# Side-chain preferences of a nanobody against an Enterococcus nucleotide kinase

The target is a nucleotide kinase from Enterococcus.

Target sequence: MKKLILISGTMGIGKSTITEELSKQTKQSVYLDGDWCWMMNPFIVNEENKDMVINNIHFLLNSFINNSMINVIYFCWVMDEQKIVDRVLNGIALEDIDVQHSSLIASPEKLQKNFEGDITTGKRTLSDLQRSLDRLPKYTELRSRKIDISHYSVAETVSKIRKIILASS

Starting nanobody, numbered sequentially along the chain: QVQLQESGGGLVQPGGSLRLSCIASGRTSDIYVVGWFRQVPGKERTFVSGISWGSGSAYYVNSVKGRFTISRDRAKNTVYLQMNSLKPEDTAVYYCAASEEGEPKDYWGQGTQVTVSS

A model of the two together, with the target as the first chain:
């Protein structure tokens, strides 16, 4: 049975790094970051572009589901509200698909630490940190397994998620 | 364009107090968040505290909670960091940083030295 693994988390928590490492350790897998569907110039958030992005995500996920060489699909995105998760799932063919959703959560201090280097180098701003901190509590309200990474390395987090994926067959 | 100038650093004994100031000048109308970082020689800058310009909501790293207080005076375009119960490990260059709404980068001050030594 194919698996669709959703990884959600606030910006800067490390979800892309963790999901990339998960995919490297999983044979016959693909990895999609929802932010790749927003790589446009200029960056404009409106209803037409939101619809285009969600439709493109649906197309890619359905393509992966239909490919006989792909057994595990990782989808990484902020997804801080259940309605966003539901909208992603409602557009794809989930018959005979094992859907699992994990949300990464952390202490405010872990998030602050993650942002320090990025702010210093100019990759992110103080405003990005504030928005990320404000978003963090929303993940407790999702219908997902919560993975608290406050005291875990990337390798430890990857190991923990892999055990969850294997246990739920 | 925003320019930031820190002041108020100096030499104090353990348990002492200092008040840092950060004065913003230039085009300040879009300032959204202001914060303090500190850097020990040979190490990366680390976050200390930040404050939302509009709401006044403040946040701190655990190592300074209860000892440091960040505040702002919007009429003077100034952010303060009141540092009490200072410890030798608080010794660093303290930098002010400001984010403007919609800008991809922060503005930084030149830094002010704080030295806590017996």

Every structure here is a model, and every gain, loss or lack of effect is estimated by computation rather than measured.

## The CDR3 loop

Aspartate in place of the binder's Ser99 gives a predicted loss against the starting design, which serves as the initial reference. The serine hydrogen-bonds to the backbone of the target's Leu126 and Ser127 and rests against Ser127. The variant has no reliable pose, so its contacts are unknown, but a charged carboxylate may be hard to accommodate so near the target's main chain.

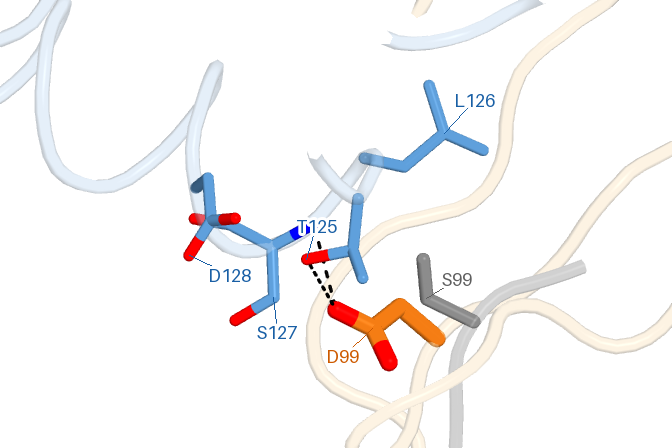
Aspartate in place of Ser99 near the target's Thr125, Leu126, Ser127 and Asp128, with the old side chain gray, the new one orange and target residues blue. In every panel, a dashed line is a polar contact in that particular model; the description keeps to bonds found in a majority of the models.

Threonine in place of the binder's Asp106 is inferior by the score. The aspartate lies against the target's Thr125 and forms a hydrogen bond with the backbone of Leu126. The variant cannot be placed with confidence; threonine, which branches close to its own backbone, may lack the reach or geometry for that bond.

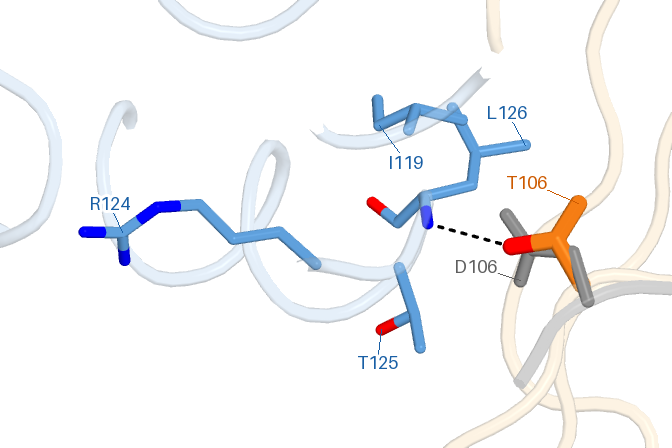
Threonine in place of Asp106, with the target's Ile119, Arg124, Thr125 and Leu126.

With valine in place of the binder's Ser99, predicted binding is reduced. No dependable pose emerges. Valine adds bulk and has no hydroxyl to offer the backbone of the target's Leu126 and Ser127, and either change could be responsible.

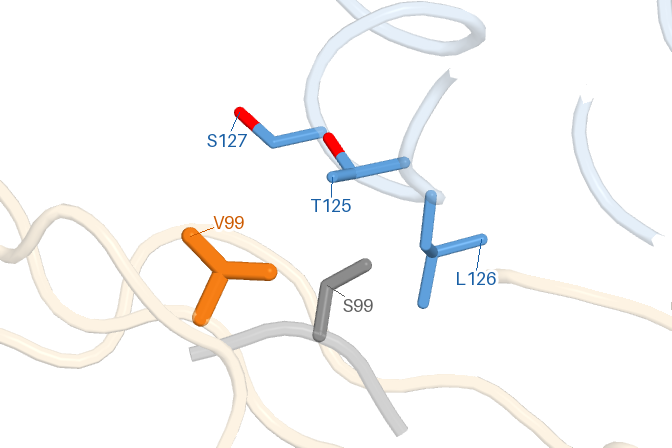
Valine in place of Ser99, with the target's Thr125, Leu126 and Ser127.

Alanine in place of the binder's Ser99 is predicted to be deleterious, and its pose is also uncertain. Since alanine is essentially serine without the hydroxyl, crowding cannot readily explain this result. Taken together, these substitutions suggest that the site needs a small, neutral hydrogen-bonding group.

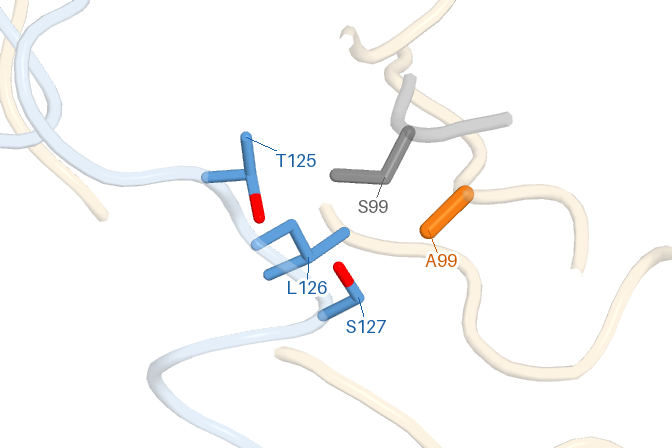
Alanine in place of Ser99, with the target's Thr125, Leu126 and Ser127.

Histidine in place of the binder's Glu103 is superior by the score, and this variant becomes the reference. Both side chains only graze the target's Thr125, so the contacts do not explain the gain. Removing a negative charge or altering the loop's conformation might contribute.

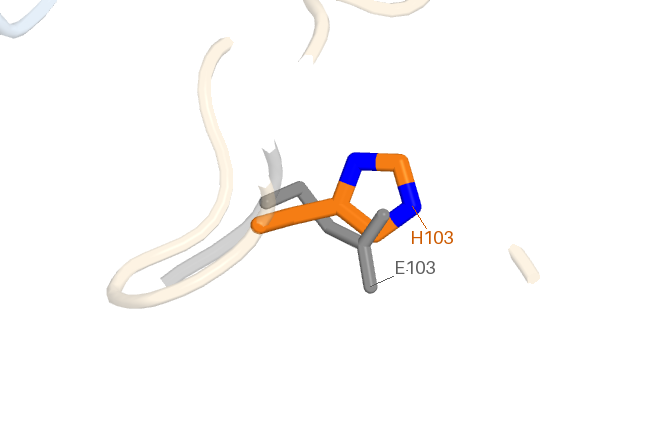
Histidine in place of Glu103, with no target residue near enough to be drawn.

## CDR1, CDR2 and the target helix from Leu126 onward

Isoleucine in place of the binder's Gly35, in CDR1, brings a large predicted loss. The glycine makes only marginal contact with the target's Leu126, and the variant yields no trustworthy pose. The absence of a side chain may be what leaves room for that leucine.

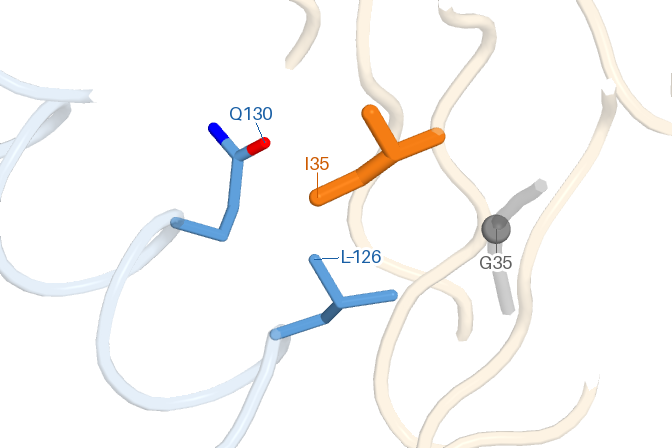
Isoleucine in place of Gly35, with the target's Leu126 and Gln130.

Phenylalanine in place of the binder's Tyr59, in CDR2, is predicted to stabilize the complex greatly and joins His103 in the reference. The tyrosine hydrogen-bonds to the target's Gln130 and Asp134 and lies against Gln130 and Leu133. Phenylalanine gives up the hydrogen bonds but extends the packing to Leu126 and Leu129, which suggests that a wholly nonpolar ring settles better among these leucines.

Other contacts shift as well, and may share in the effect. The binder's Tyr32 gains a hydrogen bond to the target's Arg131 and its Lys105 meets the target's Gly122, while its Lys65 loses a salt bridge with the target's Glu109.

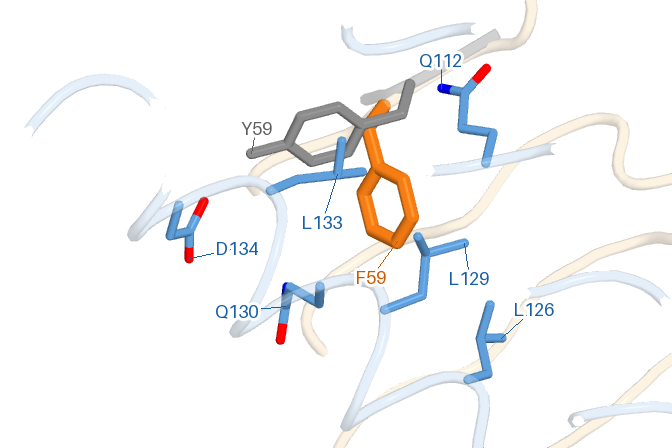
Phenylalanine in place of Tyr59, with the target's Gln112, Leu126, Leu129, Gln130, Leu133 and Asp134.

With aspartate in place of the binder's Tyr32, in CDR1, predicted binding is improved, and the mutation is carried forward. The tyrosine packs against the target's Ser127 and hydrogen-bonds to both Ser127 and Arg131. Aspartate sacrifices the packing, keeps a bond to Ser127 and forms a salt bridge with Arg131, so charge complementarity is a likely source of the gain. In the binder, Ser99 also adds a hydrogen bond to the target's Ser127, while Phe59 loses touch with the target's Leu126.

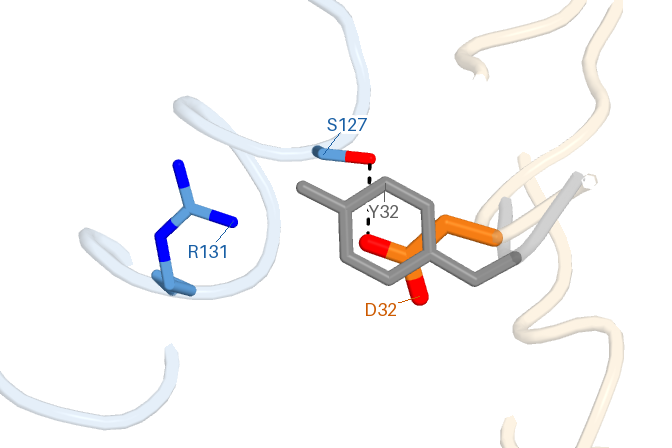
Aspartate in place of Tyr32, with the target's Ser127 and Arg131.

Arginine in place of the binder's Gly35 is far inferior by the score. No convincing pose is obtained. A long, charged side chain would presumably find neither space nor a suitable partner beside the target's Leu126.

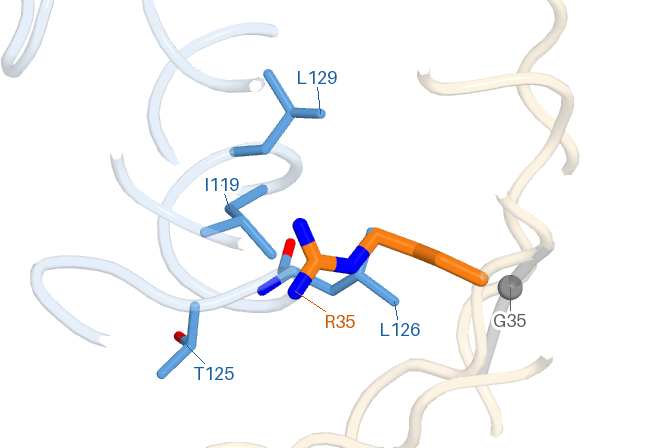
Arginine in place of Gly35, laid onto the earlier design's pose, with the target's Ile119, Thr125, Leu126 and Leu129.

Tyrosine in place of the binder's Ser52, in CDR2, is predicted to be strongly deleterious. Whereas serine scarcely reaches the target's Gln130, tyrosine packs against it and hydrogen-bonds to Asp134. However, the binder's Phe59 parts from the target's Leu129, and its Lys105 from the target's Gly122. The ring may win its local contacts by disturbing the fit elsewhere.

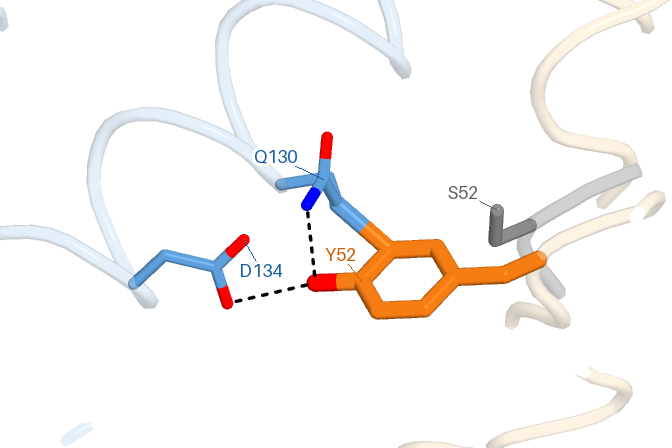
Tyrosine in place of Ser52, with the target's Gln130 and Asp134.

Phenylalanine in place of the binder's Ser52 also produces a large predicted loss. It rests on the target's Gln130 without the bond to Asp134, and no other contact is seen to disappear. The contacts thus leave the loss unexplained, although the shared outcome points to aromatic bulk more than to tyrosine's hydroxyl.

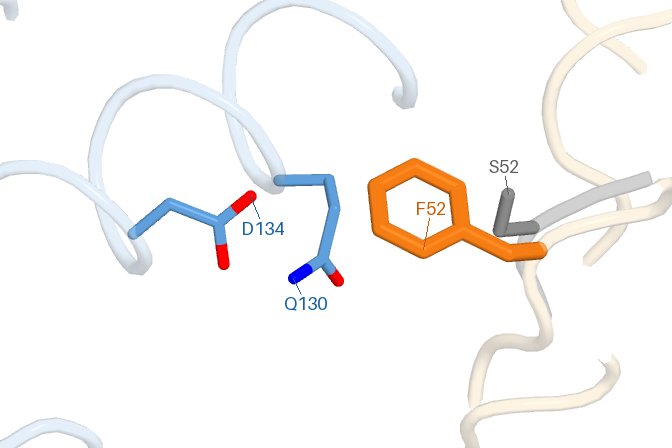
Phenylalanine in place of Ser52, with the target's Gln130 and Asp134.

Phenylalanine in place of the binder's Ser57, also in CDR2, is predicted to destabilize the complex. A glancing contact with the target's Gln130 gives way to an equally faint one with Asp134, and the binder's Asn62 loses its hydrogen bond to the target's Glu109. The ring appears to find no nonpolar surface to cover in return.

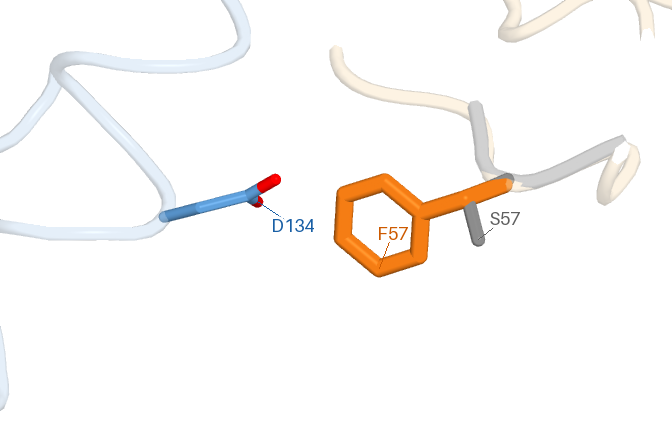
Phenylalanine in place of Ser57, with the target's Asp134.

With threonine in place of the binder's Gly35, predicted binding is sharply reduced, and the pose is unresolved. Nonpolar, charged and now small polar replacements all fare poorly beside the target's Leu126. This argues for a lack of space, or for a need for glycine in the nanobody's own fold.

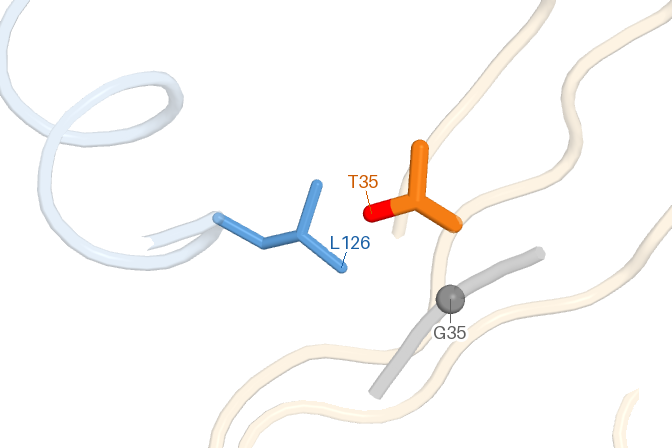
Threonine in place of Gly35, with the target's Leu126.

Threonine in place of the binder's Val33, in CDR1, is predicted to be neutral, so the reference keeps valine. The similarly shaped residues both pack against the target's Leu126, Ser127 and Gln130. Threonine adds a hydrogen bond to Gln130, and the binder's Phe59 regains the target's Leu126, but the cost of partly burying a hydroxyl may cancel these benefits.

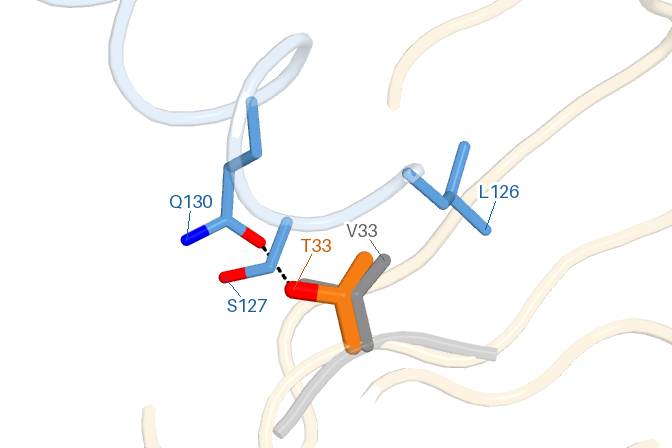
Threonine in place of Val33, with the target's Leu126, Ser127 and Gln130.

## The CDR loops around the target's Leu126 and Gln130

Asparagine in place of the binder's Asp106 leaves predicted binding essentially unchanged and is not retained. It preserves the contacts with the target's Thr125 and Leu126, and its amide, able to donate hydrogen bonds as well as accept them, adds bonds to the backbone of Ile119 and Arg124. Against this, the binder's Ser99 loses its bond to the target's Leu126 backbone and its packing on Ser127, and the binder's Asn62 loses its bond to the target's Glu109. Set beside the threonine result, this implies that shape and hydrogen bonding matter more here than charge.

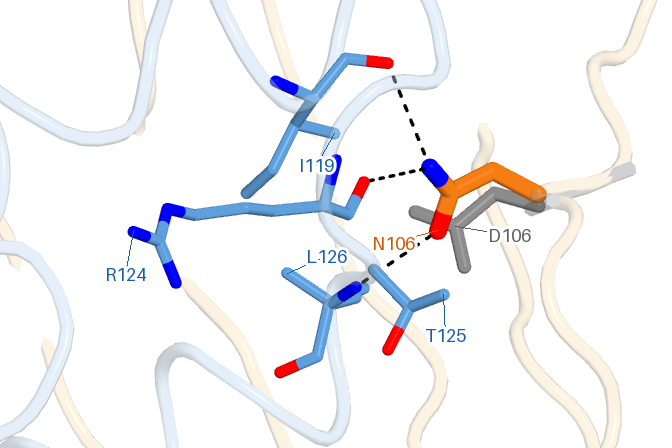
Asparagine in place of Asp106, with the target's Ile119, Arg124, Thr125 and Leu126.

Isoleucine in place of the binder's Val33 is predicted to destabilize the complex severely. It touches the target's Leu126, Ser127 and Gln130 just as valine does, so the contacts alone give no reason. Because threonine is tolerated, the extra carbon probably overfills a snug site.

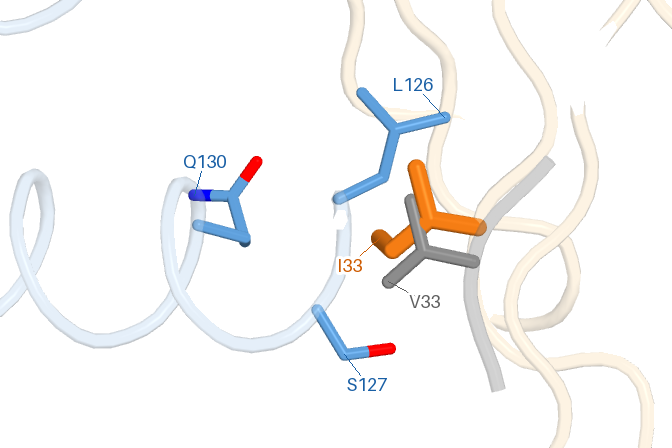
Isoleucine in place of Val33, with the target's Leu126, Ser127 and Gln130.

Asparagine in place of the binder's Ser57 is about level with the reference by the score, and serine stays. Each merely brushes the target's Gln130, consistent with a peripheral position that accepts a modest polar residue more readily than an aromatic ring.

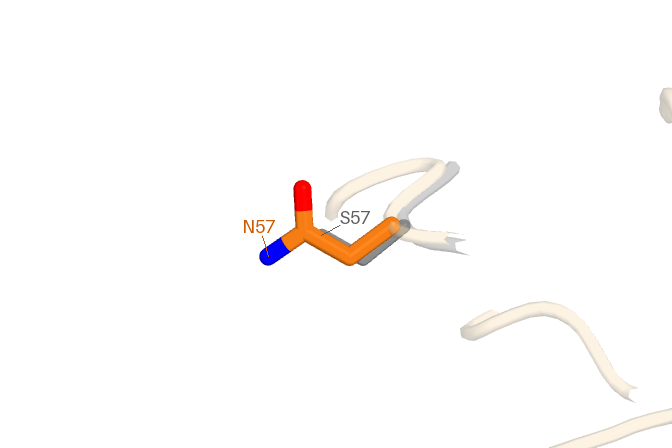
Asparagine in place of Ser57, with no target residue near enough to be drawn.

## What the target asks of a binder

The best design overall carries Asp32, Phe59 and His103. It is far superior to the starting nanobody by the score, and its interface is modelled with confidence.

Final sequence: QVQLQESGGGLVQPGGSLRLSCIASGRTSDIDVVGWFRQVPGKERTFVSGISWGSGSAFYVNSVKGRFTISRDRAKNTVYLQMNSLKPEDTAVYYCAASEEGHPKDYWGQGTQVTVSS

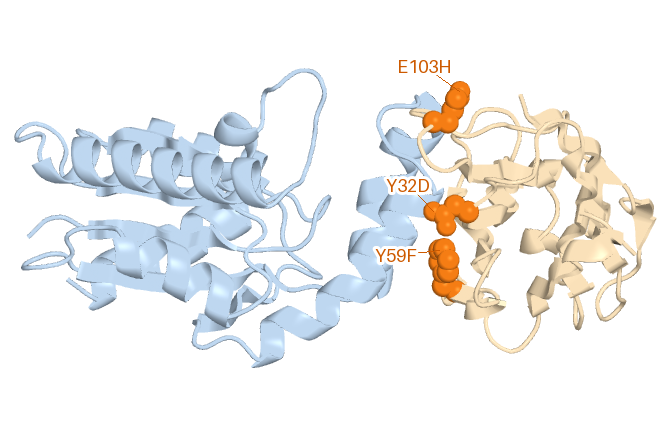
The whole final complex, with the target pale blue, the binder pale orange and the side chains that differ from the start as orange spheres.

Much of the modelled interface rests on framework residues that none of the variants alters. The binder's Phe37, Phe47 and Trp108 together cover the target's Ile119, Thr120, Leu126 and Leu129. The binder's Phe47 and Tyr60 use their backbones to bond to the target's Glu116 and Gln112, respectively, and its Asn62 bonds to the target's Glu109.

In the binder's loops, the predictions favor a nonpolar aromatic ring at position 59, against the target's Leu129, Gln130 and Leu133, and a carboxylate at position 32, opposite the target's Arg131. They favor serine at 99 and aspartate or asparagine at 106 to engage the target's backbone around Leu126, together with a valine-sized residue at 33. Histidine is preferred to glutamate at 103, for reasons that remain unclear.

The predictions weigh against replacing the binder's Gly35 or Ser99, enlarging Val33, putting threonine at 106, or placing aromatic rings at 52 or 57. On this surface they favor matched size and charge, and an added hydrogen bond does not by itself bring a predicted gain.